Student: The target is a GIY-YIG domain-containing protein from an Acidobacteriota bacterium.

Target sequence: MLNEIKSHNYTWSRSWIKFKAPNAEGVYSILDKEGKVIHIGKGNIRQRLLNHWNRENFTDEAIWDHGPAAFCFELTDRPADREAELIRELKPICRPPSHSKFPKFW

Starting minibinder: QQQEEEETEAERRLRRRYKPIIRKLLAQGDDEVEKFIKGIAAAQDDDDSMEVQIALKAWDEVEDEKEAKAKKGAAKKKKQ

Predicted starting complex, target first:
């Protein structure tokens, strides 16, 4: 049986994130209107989702370009392992964000 | 169109009631708004009730108004 992430998808909006996303460690996903998984991430669920909403990372433009419509989450004390499992199984359209996409130096 | 407005009118009246309450609470912090909406959800025994959905829409609108005012103020002060 899957854990607590079931078919409860919440509307992708600032108030819904603040109202339902816990201030706790876990994993989360961002989905489009058709339920396709755009992005999977880990950390403080509310803080991370708000960061994505506010485009705090370079890669958040890619998330927004895919038309986010919903989110869901799961509390876990092993977020890195759980994130990797979910990424492997669900194959999100956007990979976990990389802060420096083209680090060209020297 | 009038059919849409009739459904929206009831929702609009409810949003109009919620917005001033939410503005006052938001001045005290997100936690106070969250408690208010949780109170609505408990009274309806439903996190997805129309009242909760409208309260959340009102919250988004208040936040959008705040951001719009902040952008205007920041643009004005950027002269420095």
């Amino acid at each position: 049986m899957l854990n607590e992430i079931k078919s409860h998808n919440y509307t992708w909006s600032r108030s819904w994130i603040k109202f339902k996303a816990p201030n706790a460690e876990g994993v989360y996903s961002i989905l489009d209107k058709e339920g396709k998984v755009i992005h999977i991430g880990k950390g403080n669920i509310r803080q991370r989702l708000l960061n994505h909403w506010n485009r705090e990372n370079f890669t958040d433009e890619a998330i927004w370009d895919h038309g986010p419509a919903a989110f869901c989450f799961e509390l876990t004390d092993r977020p890195a392992d759980r994130e990797a499992e979910l990424i492997r199984e669900l194959k999100p359209i956007c990979r976990p964000p990389s802060h420096s996409k083209f680090p060209k130096f020297w | 169109q009038q059919q849409e407005e009739e459904e929206t009118e009831a929702e609009r009246r409810l949003r109009r009631r919620y917005k001033p309450i939410i503005r006052k609470l938001l001045a005290q912090g997100d936690d106070e708004v969250e408690k208010f909406i949780k109170g609505i959800a408990a009274a309806q025994d439903d996190d997805d009730s129309m009242e909760v959905q409208i309260a959340l829409k009102a919250w988004d609108e208040v936040e959008d108004e705040k951001e719009a005012k902040a952008k205007k103020g920041a643009a004005k002060k950027k002269k420095q």

Tutor: Every structure here, and every gain, loss or tie, is a computed estimate rather than a measurement.

Student: What does D30E + A41G do to the binder?

Tutor: The modelled interface deteriorates. In helix 2, E30 keeps the packing and salt bridge that D30 makes with the target's K18, while G41 gives up alanine's faint touch on target F19. The salt bridge to target K20 also passes from binder D47 to D48, and binder Q53 settles against target W16. Glycine may loosen the helix, but the two changes cannot be judged separately.

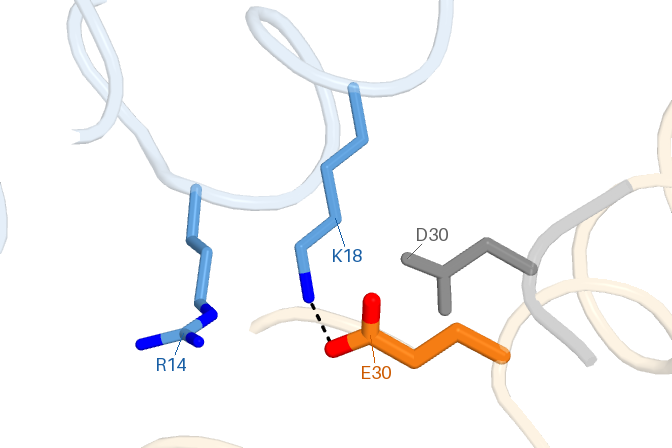
D30E near target R14 and K18, with the old side chain gray, the new one orange and target residues blue. In every panel, a dashed line is a polar contact in that particular model; the text counts only contacts that most of the models share.

Student: What about D60N, in helix 3?

Tutor: It scores far below the starting design, which remains our reference. D60 lies against the target's S15 and hydrogen-bonds to its side chain, its backbone and S13. With asparagine, no reliable binding arrangement is predicted. The two residues are nearly the same size, so the charged carboxylate, a strong hydrogen-bond acceptor, probably matters.

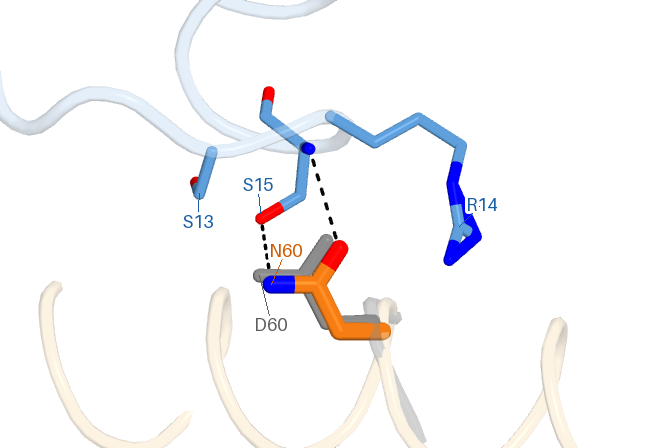
D60N with target S13, R14 and S15.

Student: And D30K?

Tutor: The modelled interface deteriorates sharply. An acid paired with the target's K18 becomes another positive charge, and the binder's placement turns uncertain. Repulsion in place of attraction is a plausible cause.

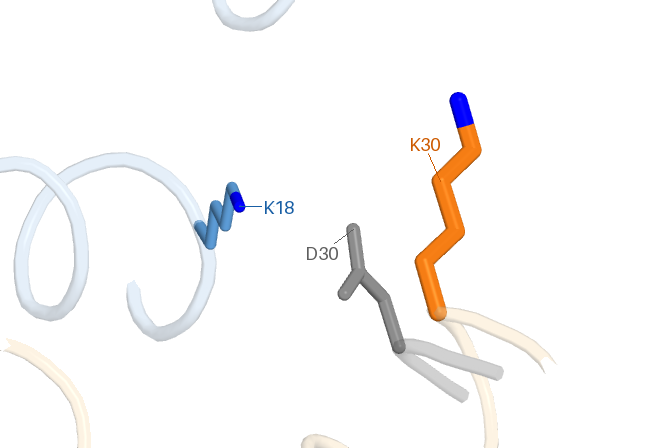
D30K beside target K18.

Student: How does E34R fare?

Tutor: This design scores above the reference and takes its place. E34, in helix 2, forms a salt bridge with the target's R46. Arginine gives that up and hydrogen-bonds to the backbone of target K18 instead. The backbone bond seems to be worth more, even with a like charge now close to R46.

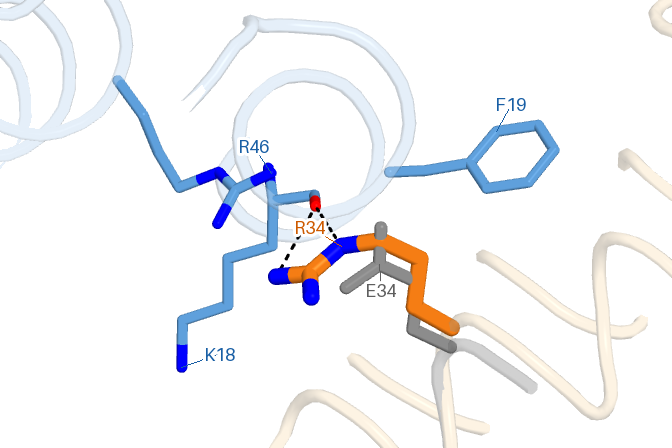
E34R among target K18, F19 and R46.

Student: With R34 in place, what happens with W59F?

Tutor: The result falls far below the reference. Both rings, at this helix 3 position, pack against the target's S15 and K18, so the contact partners don't explain the drop. Tryptophan's broader surface may cover them better.

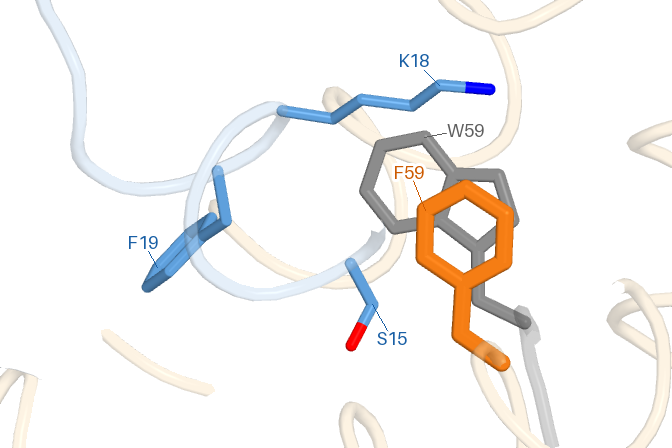
W59F with target S15, K18 and F19.

Student: And W59Y?

Tutor: The modelled interface deteriorates, though less than with phenylalanine. Tyrosine also rests on target S15 and K18. Its hydroxyl may restore some of tryptophan's reach or polarity, but W59 stays.

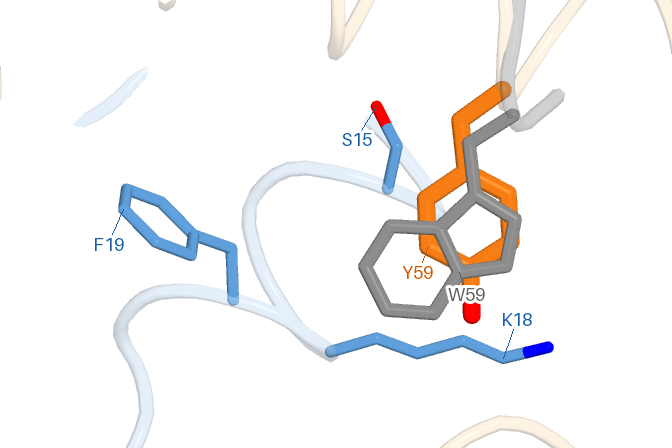
W59Y with target S15, K18 and F19.

Student: What does D30Q give?

Tutor: A score far below the reference. The neutral amide cannot form aspartate's salt bridge with target K18, and the complex is no longer predicted with confidence. This suggests that avoiding repulsion is not enough, and that the negative charge itself is useful.

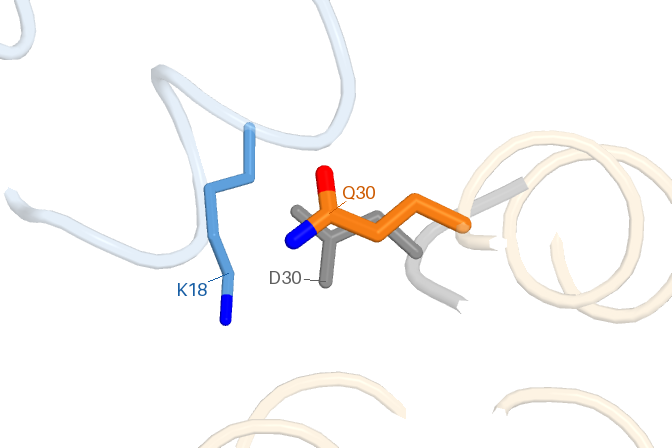
D30Q beside target K18.

Student: What about D48L, in the loop between helices 2 and 3?

Tutor: The modelled interface deteriorates badly. D48 only grazes the target's W16, yet leucine leaves the binder without a dependable placement. So faint a contact hardly accounts for that. Perhaps the loop needs a polar or acidic residue here.

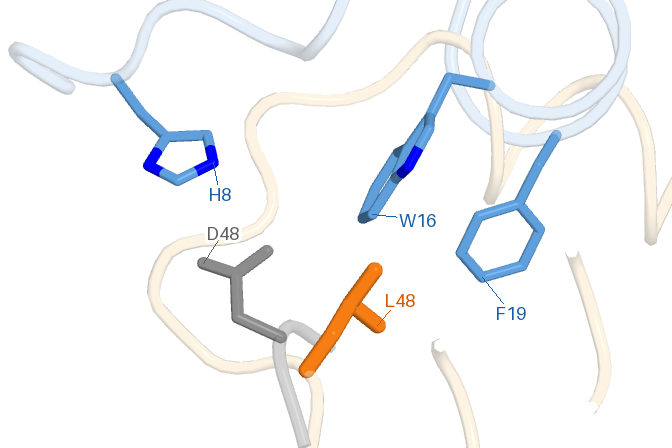
D48L, laid onto the earlier design's pose, with target H8, W16 and F19.

Student: How about E63L + E67I, both in helix 3?

Tutor: The modelled interface improves, and this becomes the reference. E63 packs against the target's R14 and forms a salt bridge with K18, while E67 pairs with R14. Now L63 lies against both target residues, and I67 just brushes R14. Arginine and lysine have long hydrocarbon stems, so nonpolar packing may repay the lost charge pairs. Neither change is tested alone, so the credit is shared.

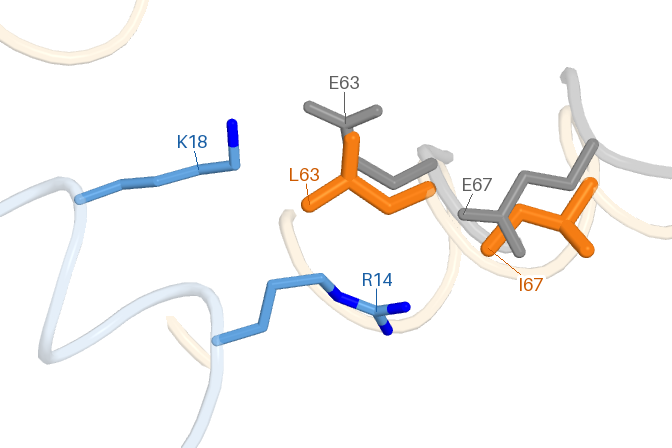
E63L + E67I with target R14 and K18.

Student: From there, V52M + L63W?

Tutor: That scores far below the reference. In helix 3, V52 packs against the target's F19, and L63 against R14 and K18. With both enlarged, no convincing complex emerges. Crowding is possible, but either change could be responsible.

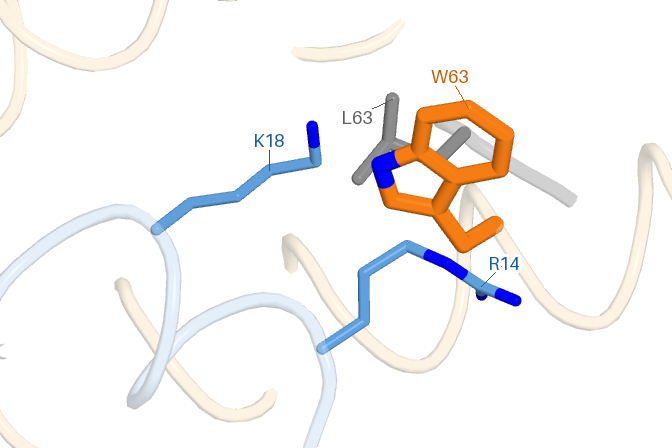
L63W with target R14 and K18.

Student: What does W59F do in this newer background?

Tutor: Again the modelled interface deteriorates steeply. Here W59 reaches the target's F19 as well as S15 and K18, and phenylalanine misses F19. Binder D60 also loses its salt bridge and backbone hydrogen bond to target R14, while gaining a bond to S13. The larger ring may help position its neighbor.

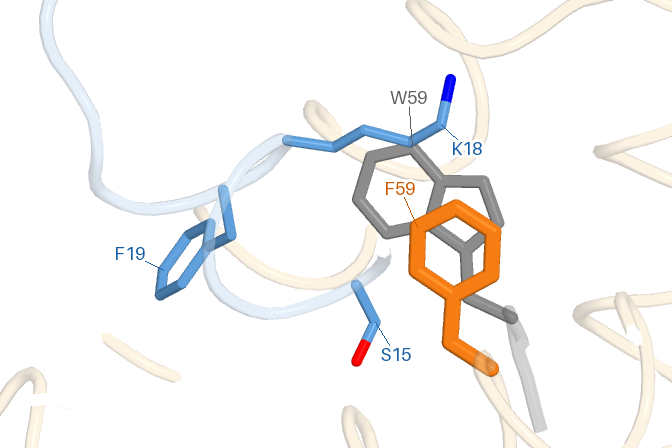
W59F in the newer background, with target S15, K18 and F19.

Student: And R34I?

Tutor: It scores below the reference. Isoleucine removes the like charge near target R46, but it cannot make arginine's bond to the K18 backbone and only skims K18, F19 and R46. Binder K38 gains packing on target F19, and D60 a bond to S13, but the W59 to F19, D60 to R14 and L63 to K18 contacts weaken. This fits the idea that the backbone bond helps seat the binder.

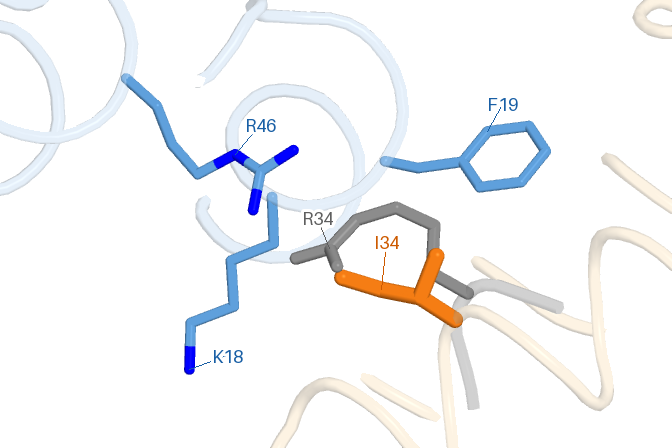
R34I among target K18, F19 and R46.

Student: What comes of D60F?

Tutor: A large deterioration in the modelled interface. In the reference, D60 has a salt bridge and a backbone hydrogen bond with the target's R14, besides its bonds to S15. A bulky ring offers neither charge nor side-chain hydrogen bonding, and the prediction finds no trustworthy fit. Together with asparagine, this points to a need for a compact acid.

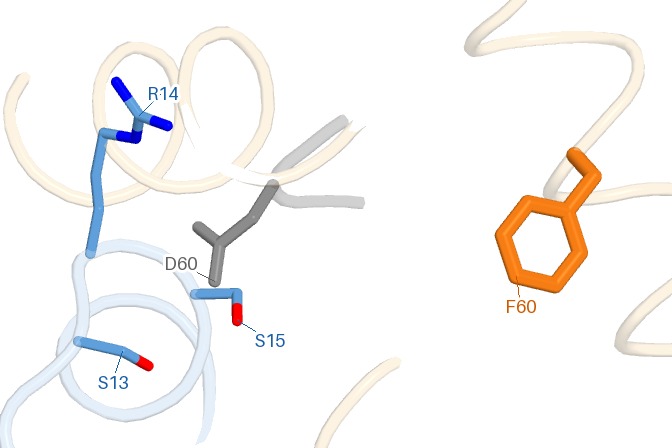
D60F, laid onto the earlier design's pose, with target S13, R14 and S15.

Student: What about D31E + Q53H?

Tutor: The pair lands far below the reference, with the binder's position left in doubt. D31, in helix 2, has no lasting contact with the target, and Q53, in helix 3, is only at the edge of target W16. Those contacts don't explain the loss, and the two changes can't be separated.

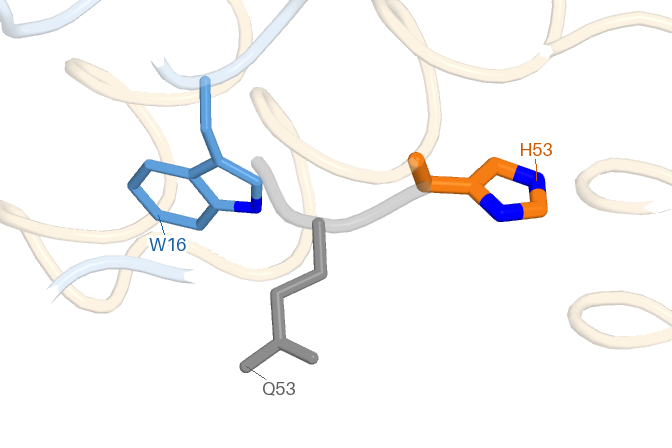
Q53H, laid onto the earlier design's pose, beside target W16.

Student: And I37F, in helix 2?

Tutor: The modelled interface deteriorates greatly. Phenylalanine packs against the target's F19 as isoleucine does, but binder V52 loses its own contact with that ring, while D60 gains a bond to target S13. The bigger side chain may disturb a fit that I37 and V52 share around F19.

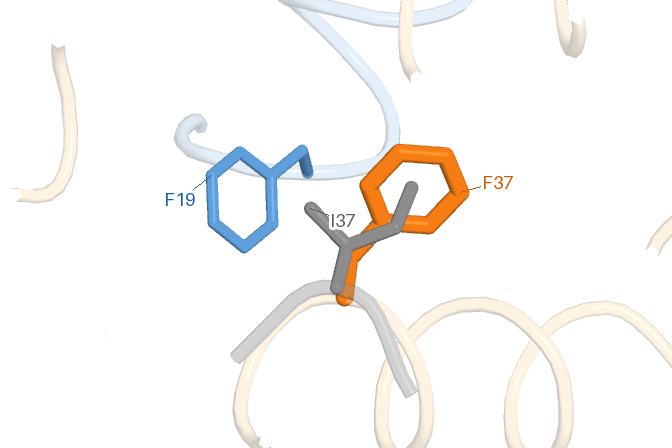
I37F against target F19.

Student: How does D48E turn out?

Tutor: It scores above the reference and is carried forward. By now D48 hydrogen-bonds to the target's H8. Glutamate keeps that bond and adds packing on H8 and W16. Binder D47 also comes to rest on target F19, although W59 loses touch with it. The extra methylene seems to add reach while keeping the acid that leucine lacks.

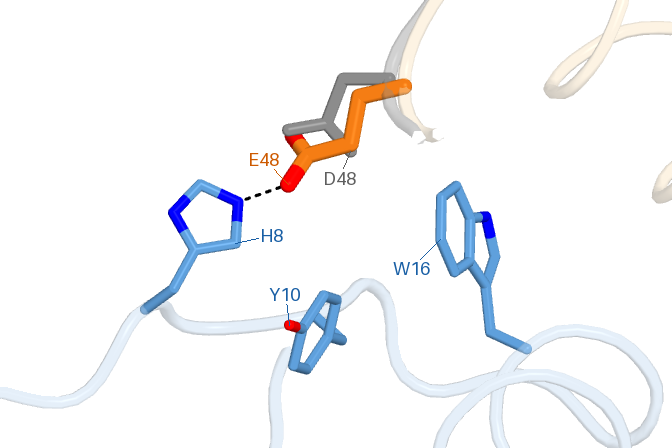
D48E with target H8, Y10 and W16.

Student: What about E11H, in helix 1?

Tutor: The modelled interface deteriorates, so E11 stays. Neither residue makes a steady contact with the target, which leaves the drop unexplained by the interface.

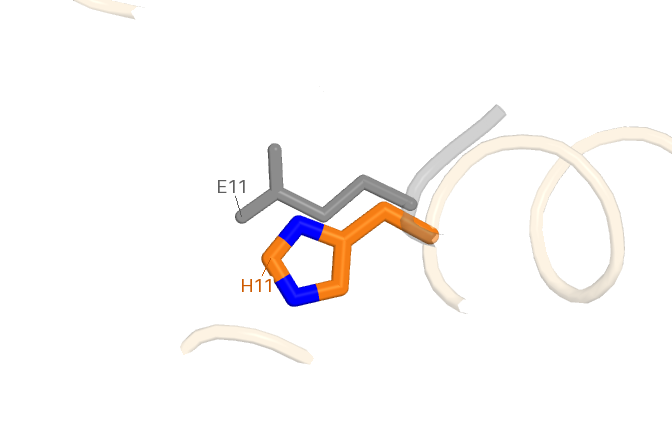
E11H, with no target residue close enough to be drawn.

Student: Which design is best overall?

Tutor: The one carrying E34R + E63L + E67I + D48E. It scores far above the start, and its interface is predicted with confidence.

Final minibinder: QQQEEEETEAERRLRRRYKPIIRKLLAQGDDEVRKFIKGIAAAQDDDESMEVQIALKAWDEVLDEKIAKAKKGAAKKKKQ

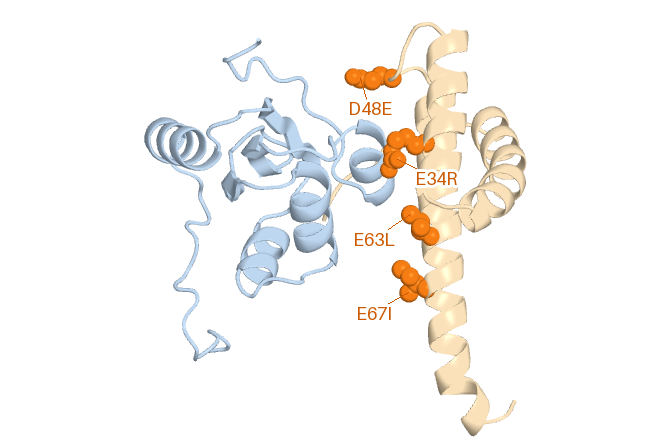
The whole final complex, with the target pale blue, the binder pale orange and the side chains that differ from the start as orange spheres.

Student: So what does this target want from a binder?

Tutor: The predictions favor a binder that covers the target's helical stretch from R14 to K20, with acids at specific places. Binder D30 pairs with target K18, and D60 bonds with R14 and S15. D47 and D64 add salt bridges to target K20 and R14, though neither is varied here. At binder position 48, glutamate is favored for reaching target H8 and W16, and at 34, arginine for bonding to the K18 backbone.

For packing, the predictions favor binder I37 and V52 around target F19, and the broad W59 ring over S15 and K18. L56, also unvaried, spans target S15, W16 and F19. L63, introduced together with I67, lies across target R14 and K18.

They disfavor removing the acid at binder positions 30, 48 or 60, shrinking the ring at 59, putting isoleucine at 34, and adding bulk at 37 or at 52 and 63 together. More salt bridges are not automatically better in these models: some are profitably traded for a backbone hydrogen bond or for nonpolar packing.